Q: The target is a resolvase/invertase-type recombinase catalytic domain-containing protein from Methylorubrum.

Target sequence: MLYESALRRRSAELMRQWSALGVSVTRVSHEHHWALKSRMRGGRSLQPWRPLIDIKAEIRAFAGGCDLVTVMGWSTSADPTLLLPMHQLLRYLSQIEVIYRDGFIVFNEPASKALHIDYDEADGTQCKVIALSASGA

Starting nanobody, numbered sequentially: EVKLVESGGGLVQPGGSLRLSCAASGSGIRFNNMGWYRQTPGKQRDLVADIGRRGRTNYGDSVKGRFTISRDNTKNTVYLQMNSLKPEDTAVYYCYGIGSFMRDYWGQGTQVTVSS

Here is the predicted structure of the unmutated complex.
């Protein structure tokens, strides 16, 4: 309830931006969003922060074979969590900096691991991979 | 160990201004998002403002146009300029940061009181 009005406004803006690209995305439920965040907080590092040069290749290597991915923004109070086809995320990746100025997190389809992508002016684009904790922890 | 330390709170008359600062200590912490929440007794914490590393901001409806958030990434510090303060802005203001694993970190809070 605390963040619902800000999240609702930001969701509408983000959905308009995706729609302008011709992308049909599904908003993830509040419960699933919270569950993903909780499982990330209990996770462990699979790959430390490192420079990322080819974002498309990294996402493809991370989520290869998946039809769908879940994307979460860094502002949990204002950025909705979205489910979308992986090929559309890859297709429109050049627009991602405009939409997600500070970066985003990609979950593979079973949500067992997460790829952190961070756009930074000083250090360039960085990435990190974590494993999520088991459900119901 | 990471600590977030707020400063700049206090008592101010309606219509006045305050500037809050929050510095993070502890090596190696990268905050992808930082910001401010506030809480009045008996209520949950409400978003005041947050800001990403590249300057994307979000504001609560009741403070938009009056408050301005900014950050200095080299100092791991976030600031909140509060103008045109109202009695309704009276609260404890908490510094907030979030990083890897979507782990959040909270300051101890600083009291802001807007009263004649």

A: All structures here are computed models, and the binding outcomes are predictions drawn from them.

Q: In the binder's CDR2, Arg53 forms a salt bridge with target Asp120 and a backbone hydrogen bond to Asp102. With R53E, is the predicted binder stronger or weaker?

A: Much weaker, and the model cannot place it confidently. An acid facing these aspartates probably turns attraction into repulsion.

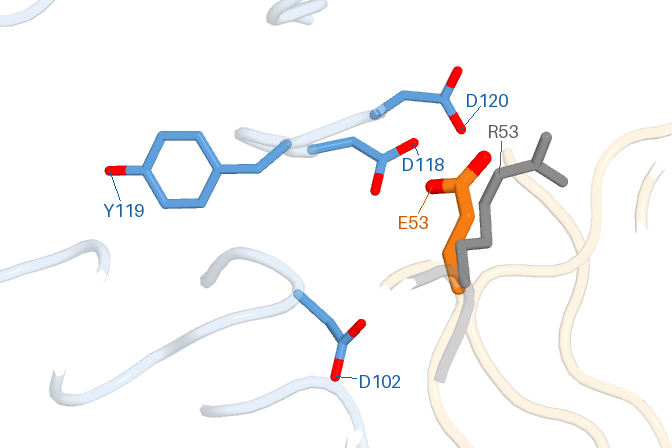
R53E on the earlier pose near target Asp102, Asp118 and Asp120, with the old side chain gray, the new one orange and target residues blue. The close-ups each come from a single predicted structure, whose polar contacts are dashed; some don't hold up in repeat predictions, and the text doesn't count them.

Q: Binder Gly52, also in CDR2, just grazes target Asp102. Would G52K be a stronger or weaker candidate?

A: Far weaker, it seems, with no reliable binding pose. Lysine's charge might suit the nearby acids, but there may be little room for a side chain.

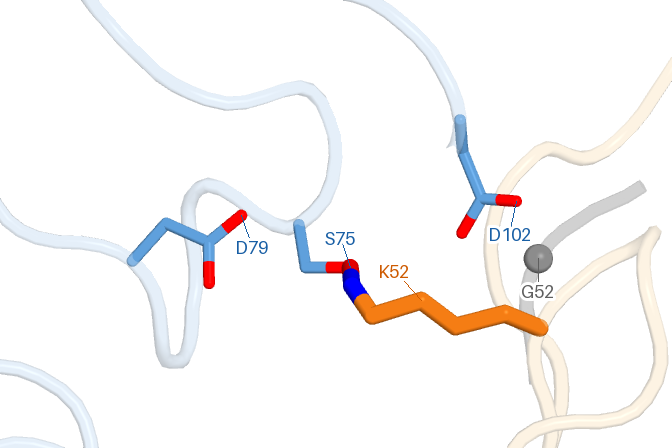
G52K beside target Ser75, Asp79 and Asp102.

Q: In CDR3, binder Ser100 hydrogen-bonds to target Trp49 and rests against Lys128. What happens to binding with S100Y?

A: It likely goes down. Tyrosine lies against Trp49 but gives up the hydrogen bond and the Lys128 contact, and binder Phe101 loses its backbone bond to target His116. The ring may crowd a spot better suited to polar bonding.

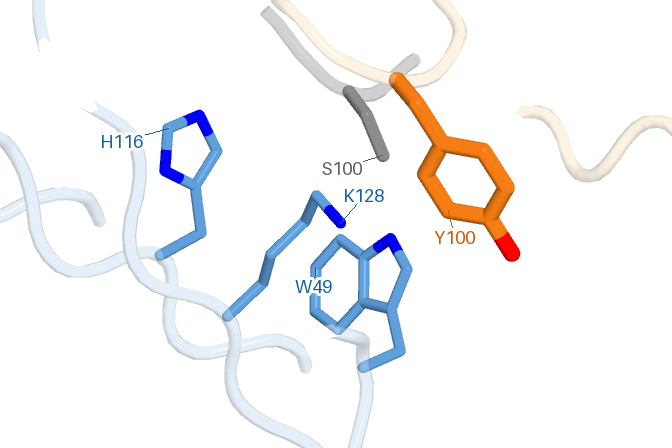
S100Y with target Trp49, His116 and Lys128.

Q: Binder Arg30, in CDR1, touches target Trp49 and pairs with Asp118, Asp120 and Asp123. Binder Arg103, in CDR3, leans on target Arg41 and bonds to its backbone and Gly43's. R30N+R103Y: good idea or bad?

A: Bad idea; predicted binding drops sharply and no dependable pose emerges. Losing the charge facing the aspartates is a plausible cause, though either change could be responsible.

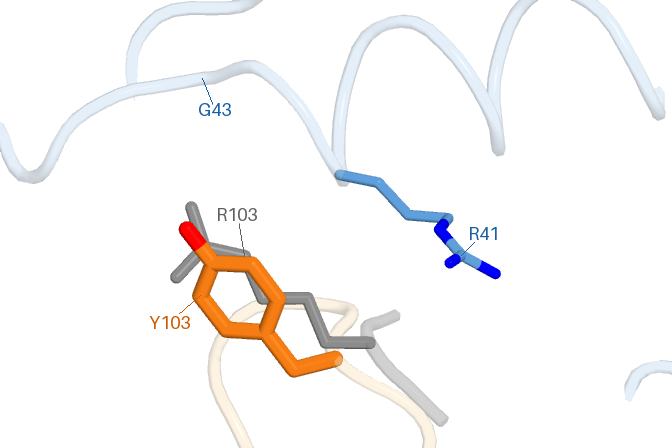
R103Y on the earlier pose, near target Arg41 and Gly43.

Q: Binder Gly52 brushes target Asp102, while Ile98 in CDR3 lightly touches target Lys37, Trp74 and Thr76. Is G52R+I98R affinity-enhancing, affinity-reducing or neutral?

A: Strongly affinity-reducing, by prediction, with the placement uncertain. Arginine may crowd position 52, and the second arginine could repel target Lys37, but their effects cannot be separated.

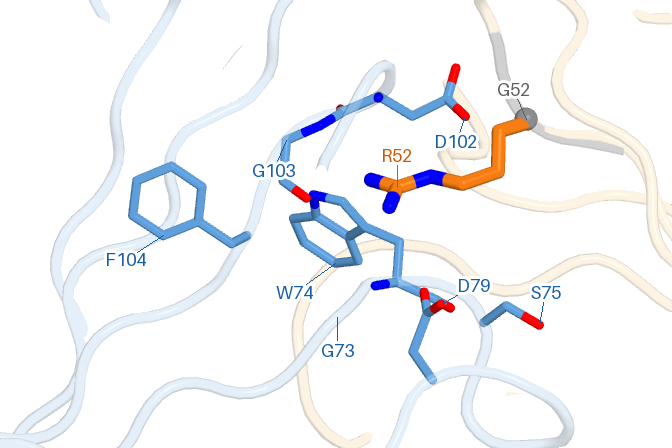
G52R on the earlier pose, near target Trp74, Ser75, Asp79 and Asp102.

Q: Binder Asn58, in CDR2, sits against target Ala78, and Ser100 contacts target Trp49 and Lys128. Your call on N58G+S100T: keep, cut or indifferent?

A: Cut; computed binding worsens greatly, and no convincing complex forms. The modest contacts at stake don't explain so large a fall.

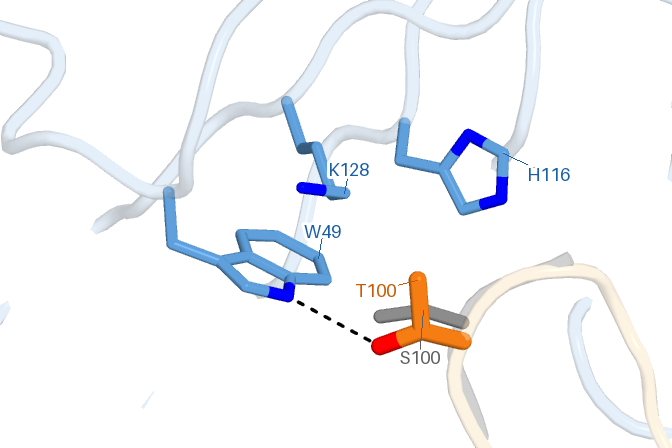
S100T with target Trp49, His116 and Lys128.

Q: Binder Arg30 pairs with the target's aspartate cluster, and Asn32, also in CDR1, rests on target Trp74 and hydrogen-bonds to Asp118. Would R30F+N32K leave a stronger or weaker binder?

A: A much weaker one is predicted, without a trustworthy pose. Phenylalanine cannot form salt bridges, and lysine may be too long for asparagine's place. Either could account for it.

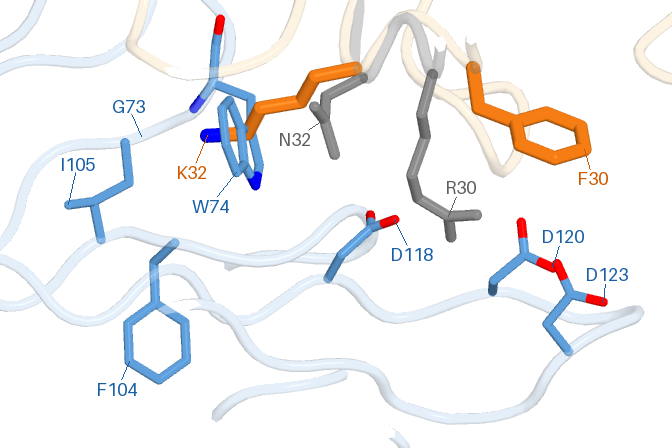
R30F+N32K on the earlier pose, near target Trp74, Asp118, Asp120 and Asp123.

Q: In CDR3, binder Phe101 nestles among target Met40, Gly43, Arg44, Ser45, Lys128 and Ile130, with backbone bonds to Arg41 and His116. Is F101Q a stronger or weaker candidate?

A: Neither; it seems equivalent, so phenylalanine stays. Glutamine keeps Met40, Ile130 and the His116 bond, and hydrogen-bonds to the backbone of target Met40 and Gly43. Those bonds may offset the lost ring packing.

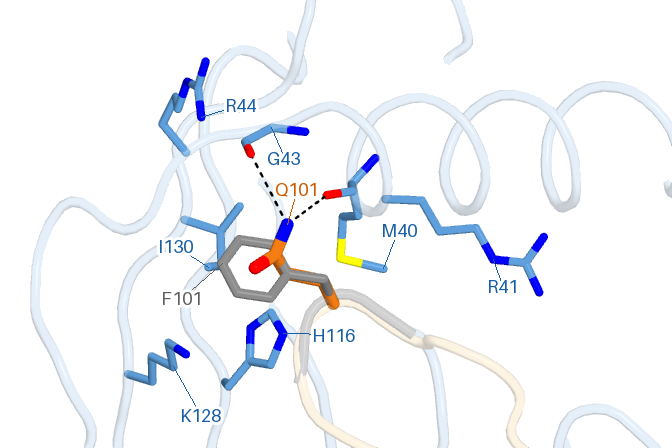
F101Q among target Met40, Gly43, His116, Lys128 and Ile130.

Q: Binder Tyr59, in CDR2, skims target Arg9, and Ser100 bonds to target Trp49 beside Lys128. What does Y59F+S100E do to binding?

A: It likely goes up, and this becomes the working design. Glu100 retains the Trp49 hydrogen bond, packs against that ring and adds a salt bridge to Lys128. Phe59 only grazes target Ala6 and Arg9. The new charge pair is the likelier cause, although neither change is seen alone.

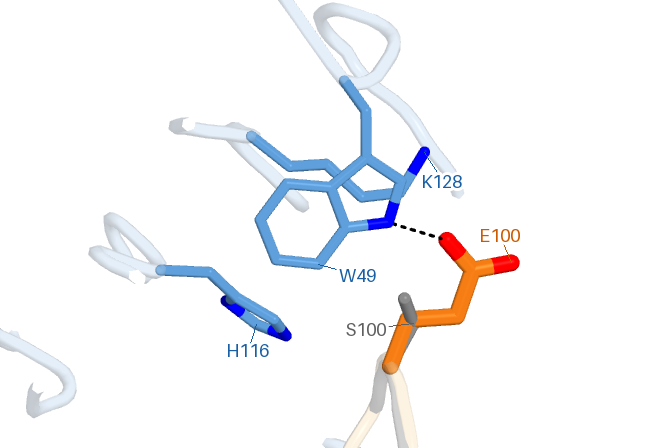
S100E with target Trp49, His116 and Lys128.

Q: Binder Gly52 is still just in reach of target Asp102. Arg54, in the same loop, now pairs with target Glu97 and Glu121 and contacts Arg101, Asp102 and Tyr119. G52N+R54Y: good idea or bad?

A: Bad idea; expected affinity falls steeply. Asn52 bonds to Asp102, but Tyr54 keeps only a contact with Glu121. The binder shifts, breaking its Asn32 bond to target Asp118 and its Asp50 bond to target Ser75. Lost salt bridges and crowding at position 52 may both contribute.

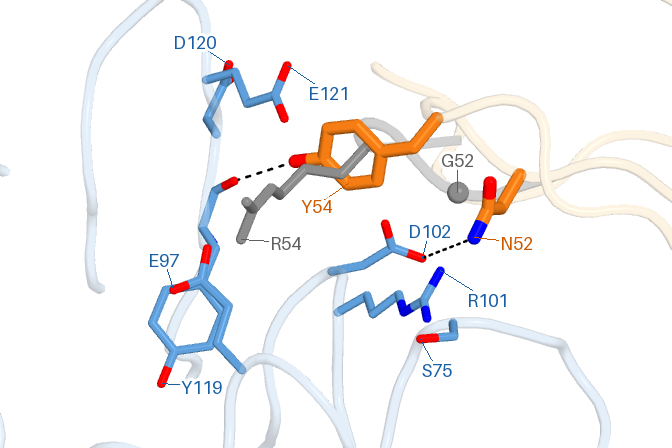
G52N+R54Y near target Ser75, Glu97, Asp102, Tyr119 and Glu121.

Q: Binder Arg56, in CDR2, forms salt bridges with target Asp79 and Asp102 and lies against target Arg10. How would you classify R56G?

A: Affinity-enhancing in the prediction, so it joins the working design. The backbones of binder Gly55 and Gly56 now both hydrogen-bond to Asp102. Relief from repulsion by Arg10, together with a more pliable loop, probably outweighs the lost salt bridges.

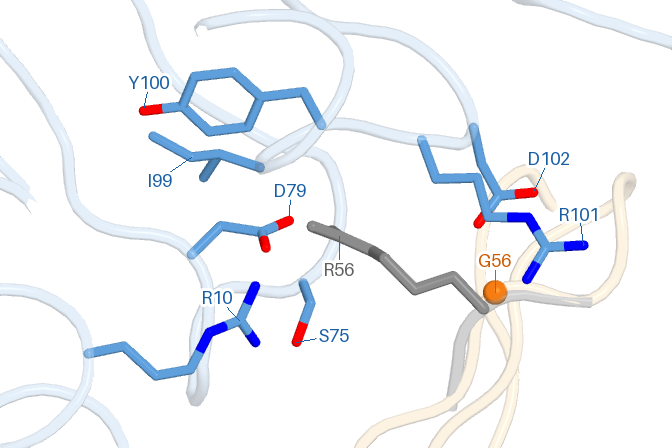
R56G near target Arg10, Asp79, Arg101 and Asp102.

Q: Binder Arg30 bridges to target Asp118, Asp120 and Asp123, and Gly52 hardly meets Asp102. Keep, cut or indifferent on R30L+G52Y?

A: Cut; modelled binding is far worse. Leu30 makes no lasting contact. Tyr52 reaches target Ser75, Asp79 and Asp102, bonding to Asp79, but binder Gly55 loses its Asp102 bond. The ring's gains apparently cannot repay the missing salt bridges and disturbed loop.

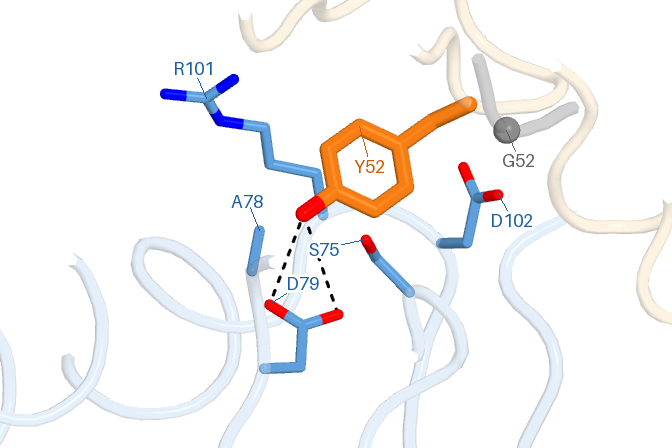
G52Y among target Ser75, Ala78, Asp79 and Asp102.

Q: If R30K alone replaces the binder arginine facing those same aspartates, is the result stronger or weaker?

A: Weaker, the models suggest. Lysine pairs with target Asp118 and Asp120 but misses Asp123. Arginine's broad, forked tip probably spans the cluster better than a single amino group.

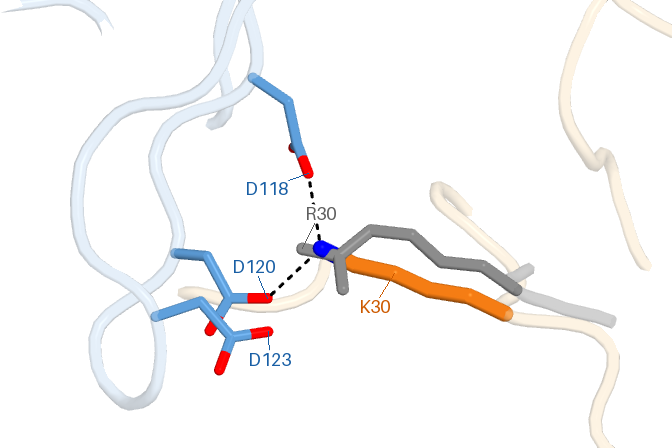
R30K facing target Asp118, Asp120 and Asp123.

Q: In CDR2, binder Asp50 hydrogen-bonds to target Ser75, and Arg53 pairs with target Asp120. Would D50S+R53Y be a stronger or weaker candidate?

A: Much weaker, it seems, and its position on the target is unresolved. Serine may fall short of Ser75, or tyrosine may be too bulky at position 53.

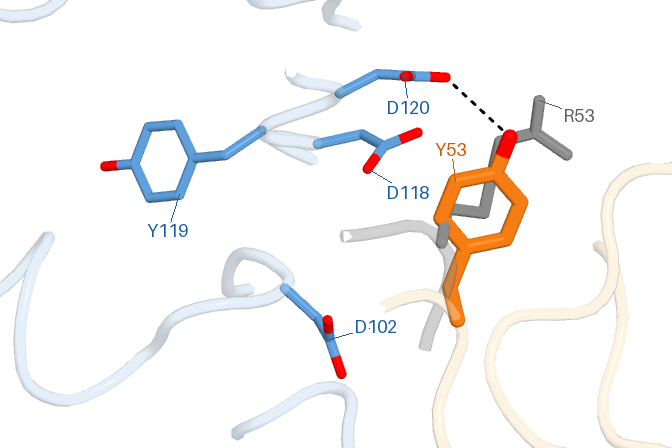
R53Y near target Asp102, Asp118, Tyr119 and Asp120.

Q: Besides the bridge from binder Arg53 to target Asp120, binder Gly55 makes a backbone bond to target Asp102. What happens with R53A+G55Y?

A: Binding likely drops a long way, with no credible pose. Alanine offers the acids no polar side chain, and tyrosine may block a turn that needs glycine. The blame could lie with either.

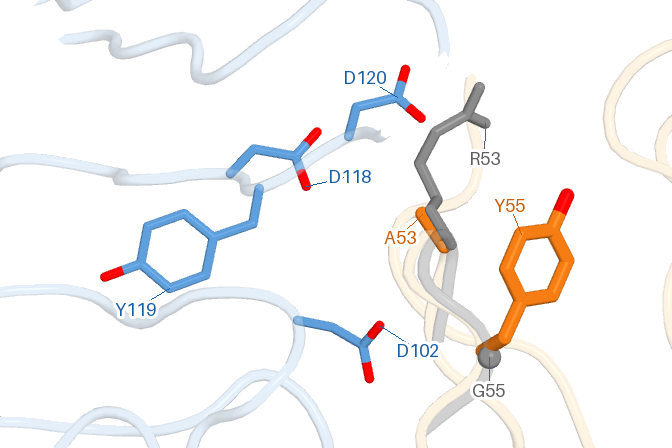
R53A+G55Y on the earlier pose, near target Asp102, Asp118 and Asp120.

Q: R53N also replaces the binder arginine paired with target Asp120. Good idea or bad?

A: Good idea; predicted affinity rises, and the working design takes it on. Asn53 hydrogen-bonds to target Asp118, packs against Asp118 and Asp120, and makes backbone bonds to Asp102 and Glu121. Binder Arg54 gains a backbone bond to target Tyr119, while framework Lys75 picks up target Asp120. A compact, neutral amide seems to let the loop settle closer without the repulsion expected from glutamate.

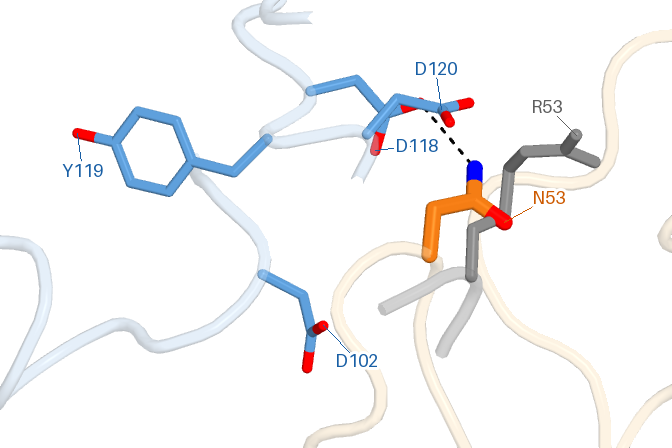
R53N with target Asp102, Asp118, Tyr119 and Asp120.

Q: Binder Asn32 now lies against target Trp49 and Trp74 and still bonds to Asp118. Does N32Y enhance affinity, reduce it or leave it alone?

A: It is predicted to reduce it greatly. Tyr32 finds no stable contact, the binder shifts, and its Arg30 loses target Trp49 and Asp118. The space by the tryptophans is probably too tight for another ring.

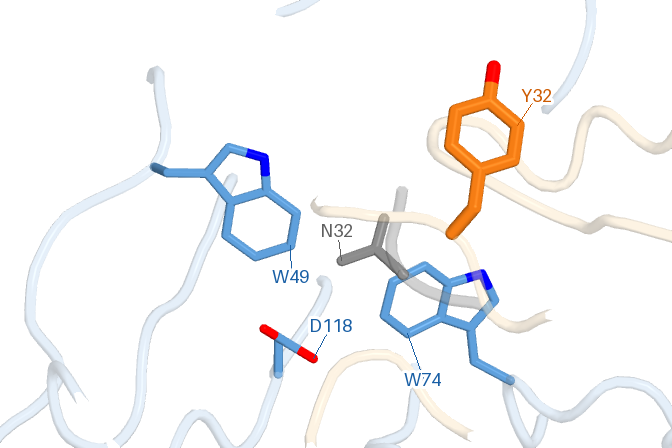
N32Y near target Trp49, Trp74 and Asp118.

Q: Binder Thr57, in CDR2, has no persistent contact with the target. Keep, cut or indifferent on T57I?

A: Indifferent; computed binding is flat, so threonine remains. Isoleucine doesn't engage the target either, which probably explains it.

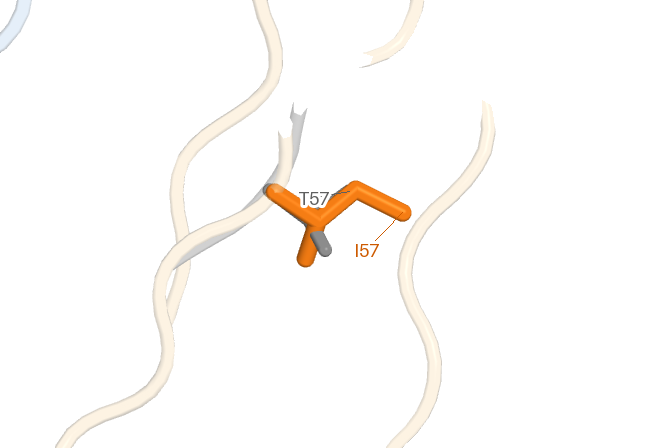
T57I, with no target residue close enough to be drawn.

Q: Which design comes out best overall?

A: The one carrying R53N+R56G+Y59F+S100E. It is predicted to bind far better than the starting nanobody, with a confidently modelled interface.

Final sequence: EVKLVESGGGLVQPGGSLRLSCAASGSGIRFNNMGWYRQTPGKQRDLVADIGNRGGTNFGDSVKGRFTISRDNTKNTVYLQMNSLKPEDTAVYYCYGIGEFMRDYWGQGTQVTVSS

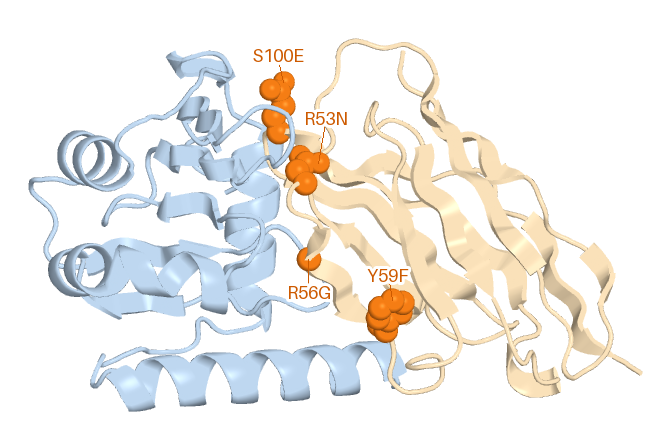
The final complex, with the target pale blue, the binder pale orange and the side chains that differ from the start as orange spheres.

Q: What does this target want from a binder?

A: Around target Asp118, Asp120 and Asp123, the predictions favor arginine at binder position 30 and small amides at 32 and 53. In CDR2, they favor glycine at 56, where the backbone bonds to target Asp102, and retaining Gly52. Binder Asp50, Arg54 and Gly55 also hold useful contacts, though they are only ever changed alongside other residues.

In CDR3, they favor glutamate at 100, by target Trp49 and Lys128, with the caveat that it arrives together with Phe59. Position 101 accepts phenylalanine or glutamine against target Met40 and Ile130. Binder Met102, packed on target Met72, Trp74 and Ile105, and Asp104, paired with target Lys37 and Arg41, complete that side but are never varied.

The predictions argue against an acid at 53, a positive charge at 56 beside target Arg10, lysine at 52, and tyrosine at 32 or 100. Nearby aspartates alone don't justify a basic residue: fit and backbone hydrogen bonds appear to matter as much as charge.